The target is the prophage antitermination protein Q homolog QuuD from Escherichia coli.

Target sequence: MRDIQMVLERWGAWAANNHEDVTWSSIAAGFKGLITSKVKSRPQCCDDDAMIICGCMARLKKNNSDLHDLLVDYYVVGMTFMSLAGKHCCSDGYIGKRLQKAEGIIEGMLMALDIRLEMDIVVNNSN

Starting binder: NNDSPSYLPKYYRAKYRLKKLEEMMEELKDVIKNSDDPEKIKKAKKYLKQAQELYDKLLKELQ

Predicted complex (target, then binder):
Amino acid sequence: MRDIQMVLERWGAWAANNHEDVTWSSIAAGFKGLITSKVKSRPQCCDDDAMIICGCMARLKKNNSDLHDLLVDYYVVGMTFMSLAGKHCCSDGYIGKRLQKAEGIIEGMLMALDIRLEMDIVVNNSN
Amino acid sequence: NNDSPSYLPKYYRAKYRLKKLEEMMEELKDVIKNSDDPEKIKKAKKYLKQAQELYDKLLKELQ
């Protein structure tokens, strides 16, 4: 019983910002200083966990690239259900069902390989 | 290689940065149009140019 949504949220935060880049950092800092920031700081997972999830994502991409792209758009890019529904010309409810399917596939990969993540301690101990 | 687990992080961060640059450019354009602070407008124009240049570069790299 794993909170796969929290796992993918932490992975997505890592994936969005997993490499230093002076040009990007300079622009982001300048923007943040100019606009009253409401930029959220999301907790990341560690590199080891992130690379495990990237392995699962690579397998998903080979087997169902549409679900891979949906996870990227939602968890890495941060698109809303409304924005995704518009992009795919479908309902918010359909996006939610597709996301749940993609999440279940990643969870199933972790379960089948008996993988334990460092972030499982953080997420599961809230029970 | 480019689709391997060790190379996917570059793709993911580029996808994120492209979306964030689009959002930044929209906000900067709104500052230029609506602000009555000349220094804020000047800074917004500077960052808009830099954001557009990085956006175009990243978009080309994803092709």

All structures and effects on binding here are computed, not measured, and reflect how a prediction model scores the interface.

The first variant swaps binder Tyr12 to Ser and Arg13 to Thr, and is far inferior to the starting design by the score. In the first helix, Tyr12 sits among target Trp11, Ala15, Cys54, Met57 and Val72 and hydrogen-bonds to His68, while Arg13 bonds to target Asn18. The variant cannot be placed reliably. Serine probably leaves that pocket underfilled, though neither swap is tested alone.

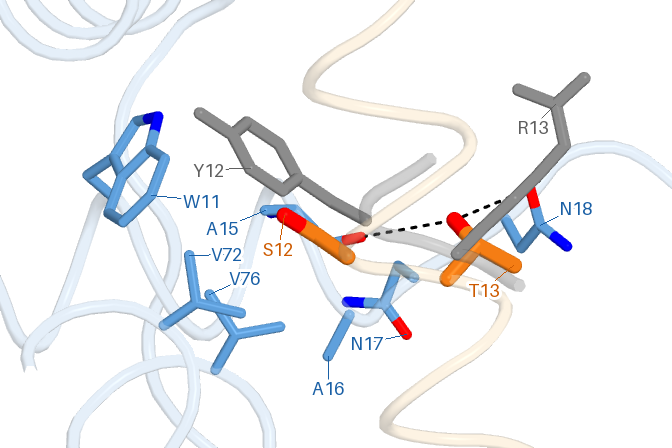
Tyr12 to Ser and Arg13 to Thr, old side chains gray and new orange, with target residues including Trp11, Asn18 and Val72 in blue. The close-ups each come from a single predicted structure, whose polar contacts are dashed; only those that persist from model to model count as bonds in the text.

Swapping Asn2 to Lys and Ala51 to Ser is computed to be slightly favorable, making this variant the parent for further swaps. Asn2 has no steady partner, whereas Lys2 grazes target Lys61. Binder position 51 only brushes target Ile27 either way. Such faint contacts do not explain the gain.

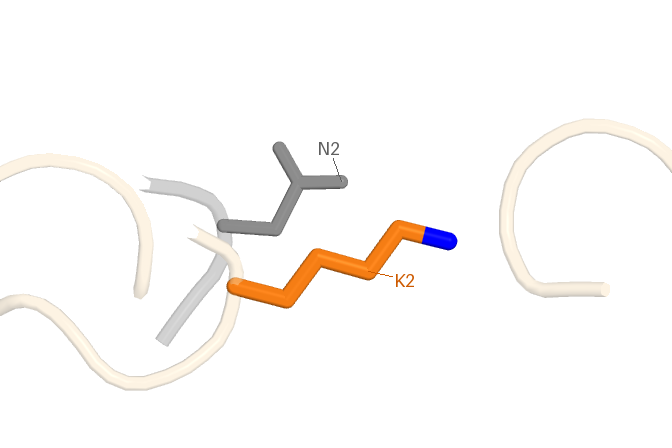
Asn2 to Lys, with no target residue near enough to draw.

The next variant combines Leu8 to Gln, Arg13 to Ile, Arg17 to Ile and Met24 to Phe. It is far inferior by the score and is dropped. In the parent, Arg17 bonds to the backbone of target His19, pairs with Asp21 and lies against Trp24. Leu8 meets target Ala58, and Met24 meets target Trp24, Ile27 and Phe31. No dependable pose emerges, perhaps because polar bonds and nonpolar packing are disturbed together.

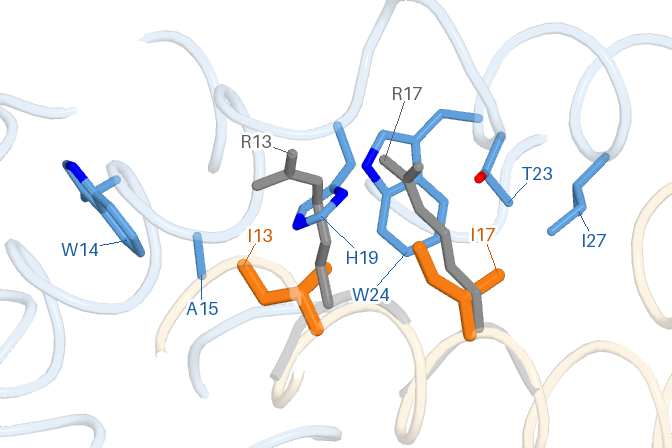
Arg17 to Ile and Arg13 to Ile near target His19 and Trp24, with the old binder laid onto the new pose.

Pro5 to Leu, Pro9 to Met, Lys42 to Arg and Glu61 to Gln together are superior by the score, and all carry forward. Position 5 moves from target Ala58 to Met51 and Cys54. Met9 keeps the proline's contacts with target Trp14 and Asn18 and also reaches Met51. Binder positions 42 and 61 stay off the interface, so better coverage of this nonpolar patch is the likeliest explanation.

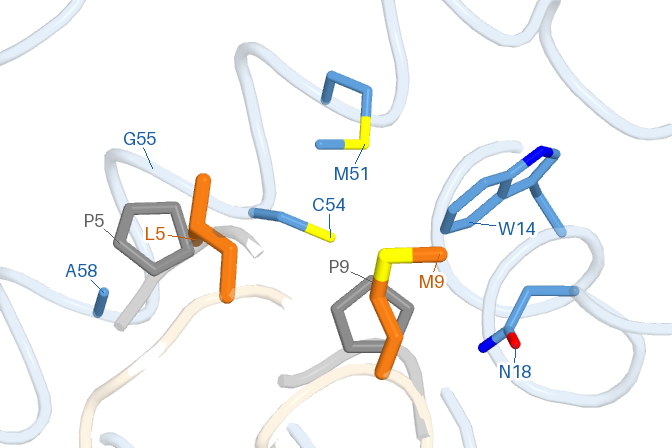
Pro9 to Met and Pro5 to Leu, with target Trp14, Asn18, Met51 and Cys54.

Swapping Leu28 to Phe and Ala44 to Ser is about neutral by the score, so the parent stays. The ring extends beyond target Phe31 to Leu34 and Ile35, while position 44 still just skims target Leu34. Elsewhere, binder Arg17 loses its salt bridge to target Asp21. Touching more surface does not necessarily improve a prediction.

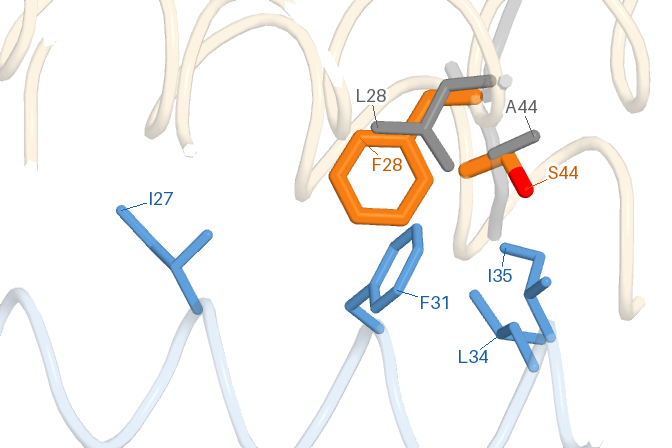
Leu28 to Phe and Ala44 to Ser beside target Phe31, Leu34 and Ile35.

A variant with Asp3 to Thr and Tyr11 to Glu scores level with the parent and is not kept. Thr3 rests against target Lys61 and Lys62, and the salt bridge to Lys61 passes from binder Asp3 to Glu11. That glutamate also approaches the negative charge of target Asp69, so gains and costs may cancel.

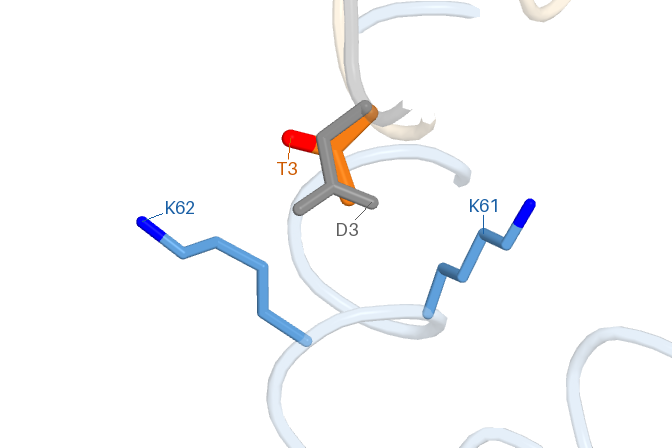
Asp3 to Thr beside target Lys61 and Lys62.

Changing Tyr16 to Val and Tyr47 to Asn is computed to be strongly unfavorable, and both tyrosines stay. Val16 still meets target Ala16 and Val76 and adds His19 and Val77. Asn47 trades target Gly30 for Phe31 and a hydrogen bond to the Ile27 backbone. However, the binder's N-terminal region loses polar links to target Lys61 and Asn18. One or both rings may help seat the whole binder.

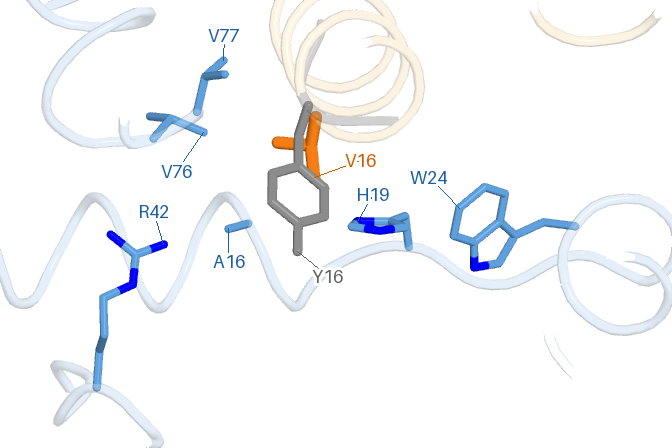
Tyr16 to Val among target Ala16, His19, Val76 and Val77.

With Leu5 to Pro and Ser6 to Ala, the variant is far inferior by the score and is set aside. Pro5 touches target Cys54 and Gly55 but gives up Met51, and position 6 has no steady contact in either form. Binder Met9 also loses hold of target Asn18. The pair may shift how the start of the helix sits in this parent.

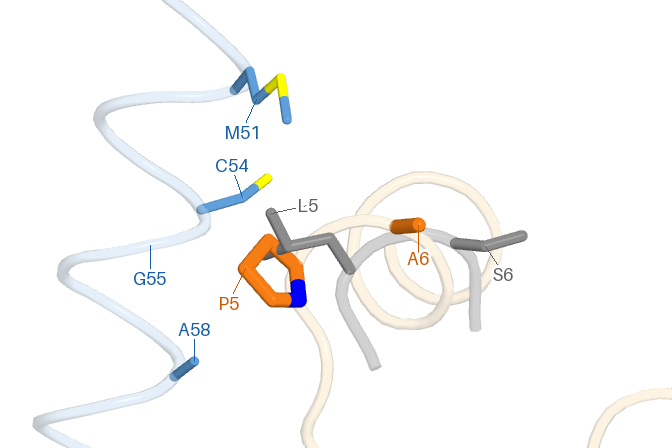
Leu5 to Pro and Ser6 to Ala, with target Met51, Cys54, Gly55 and Ala58.

Met9 to Ile with Arg13 to Pro is slightly superior by the score and becomes the parent. Ile9 keeps its contact with target Met51 and its backbone bond to Asn18, but leaves Trp14. Pro13 lies against target Asn18 and His19 without the arginine's hydrogen bond. Binder Tyr12 gains target Cys54, while salt bridges to target Asp21 and Asp73 disappear. These contacts offer no clear reason for the gain, especially as proline often strains a helix.

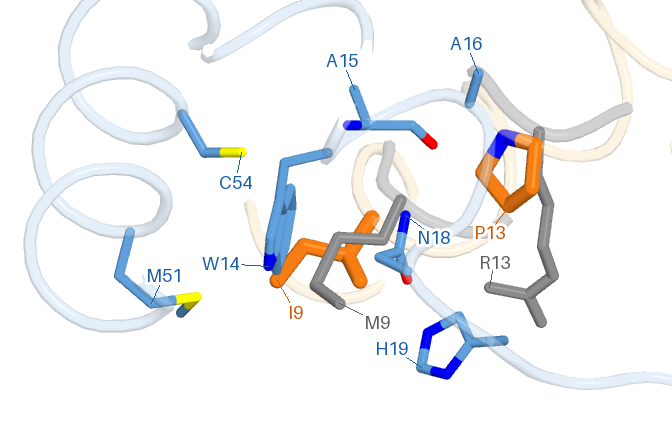
Met9 to Ile and Arg13 to Pro near target Trp14, Asn18, His19 and Met51.

Pairing Leu5 to Pro with Lys10 to Phe is computed to be roughly neutral, leaving the parent in place. Pro5 exchanges target Met51 and Cys54 for Ala58, while Phe10 settles against target His19, which the lysine hardly reaches. The ring may offset the loss of leucine, or this parent may simply tolerate Pro5 better.

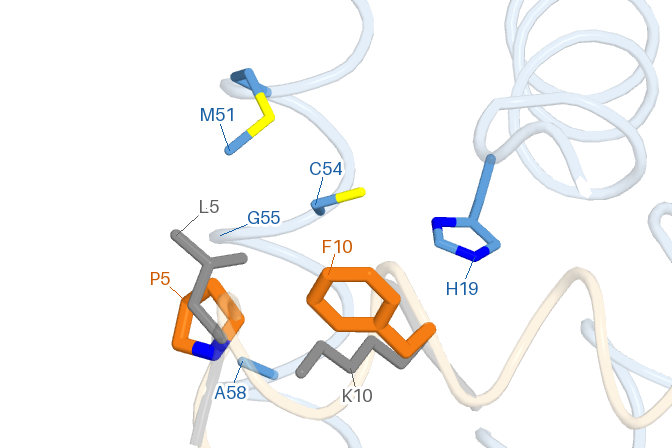
Leu5 to Pro and Lys10 to Phe, with target His19, Met51, Cys54 and Ala58.

Swapping Pro13 to Arg and Arg17 to Lys leaves the score about unchanged, and neither is adopted. Arg13 bonds to the backbone of target Trp14 and Asn17. Lys17 stays on target Trp24 and replaces the bond to His19 with one to Asn18 and a salt bridge to Asp21. This polar stretch appears to accept more than one bonding arrangement.

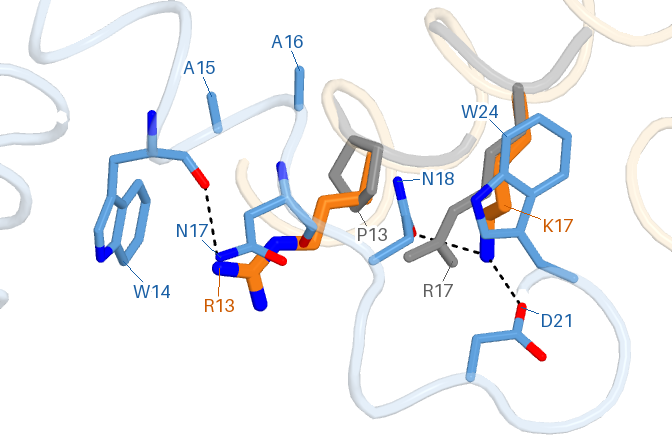
Arg17 to Lys and Pro13 to Arg near target Trp14, Asn17, Asn18, Asp21 and Trp24.

Tyr11 to Trp together with Ser51 to Lys is computed to be highly unfavorable and is discarded. In the parent, Tyr11 only skirts target His68, Asp69 and Val72, and Ser51 lightly touches target Ile27. The variant has no trustworthy placement. Larger side chains may not fit at one or both sites, however light the existing contacts.

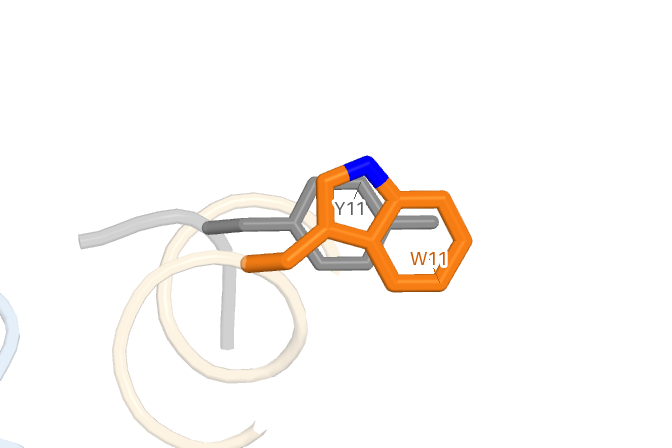
Tyr11 to Trp, with the old binder overlaid on the new pose and no target residue near enough to draw.

By the score, a variant carrying Leu8 to Trp and Lys40 to Leu is far inferior, so the parent stands. Leu8 lies against target Ala58 and Lys61, and Lys40 against target Leu34. The new pose is too uncertain to read. Tryptophan may crowd the target helix, but the lysine's loss could also matter.

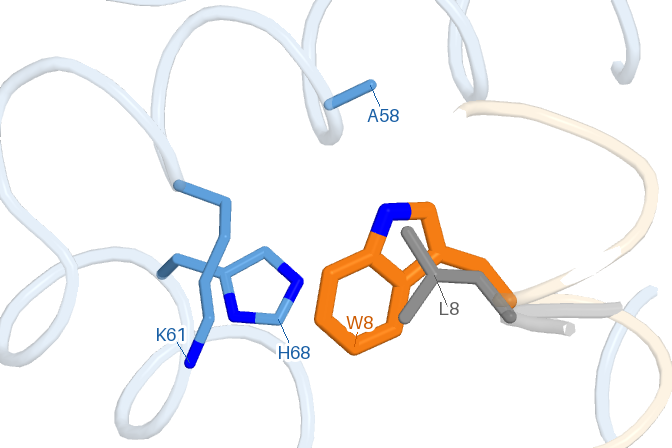
Leu8 to Trp beside target Ala58, Lys61 and His68.

Combining Leu5 to Pro with Glu27 to Gly is computed to be strongly unfavorable. In the parent, Leu5 covers target Met51 and Cys54, and Glu27 leans on target Phe31, while the variant finds no convincing pose. Glycine removes a side chain and tends to loosen helices, which may compound any cost of the proline.

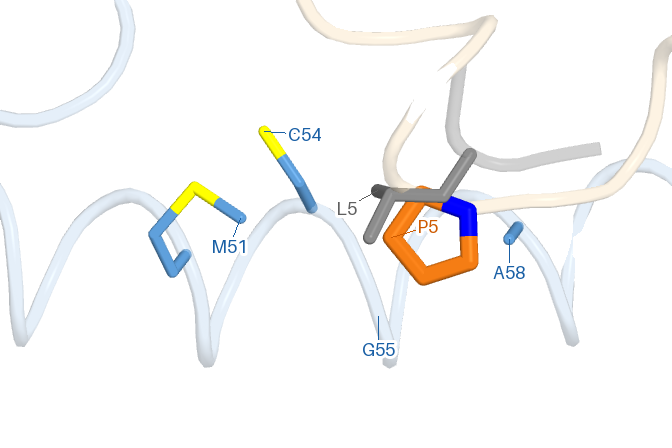
Leu5 to Pro, with target Met51, Cys54, Gly55 and Ala58.

The best design overall is far superior to the start by the score, with a confidently predicted interface. It carries Asn2 to Lys, Pro5 to Leu, Pro9 to Ile, Arg13 to Pro, Lys42 to Arg, Ala51 to Ser and Glu61 to Gln.

Final binder: NKDSLSYLIKYYPAKYRLKKLEEMMEELKDVIKNSDDPEKIRKAKKYLKQSQELYDKLLKQLQ

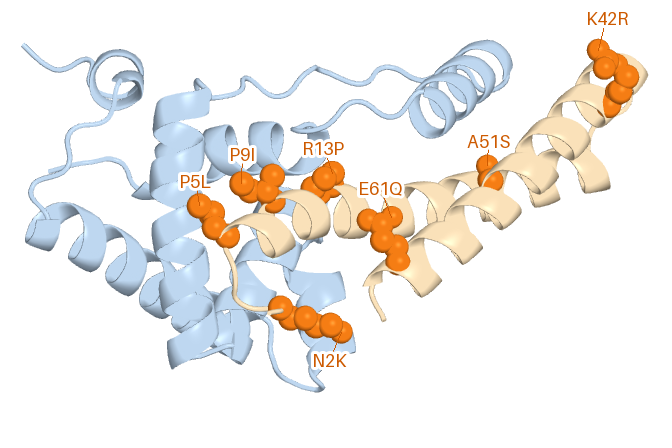
The final complex, target pale blue and binder pale orange, with side chains that differ from the start as orange spheres.

Against QuuD, the predictions favor a binder whose first helix carries most of the interface. They prefer nonpolar side chains at positions 5 and 9, such as leucine and isoleucine, over the target's Met51 and Cys54 patch, with Leu8 beside target Ala58. They favor keeping Tyr12 in the pocket around target Trp11 and His68, and Tyr16 against target Ala16 and Val76. Position 13 accepts proline or arginine, and position 17 suits a long, positive side chain along target Trp24. Farther on, binder Leu21, Met24 and Leu28, supported by Tyr47 and Leu54 from the second helix, cover the largely nonpolar target surface from Trp24 to Phe31.

The predictions disfavor variants that shrink the interface tyrosines, replace Arg13 and Arg17 with isoleucine, add bulk at positions 8, 11 and 51, or put glycine at 27. Restoring Pro5 is neutral at best. Each warning comes from combined swaps, so it marks a likely risk rather than a proven cause.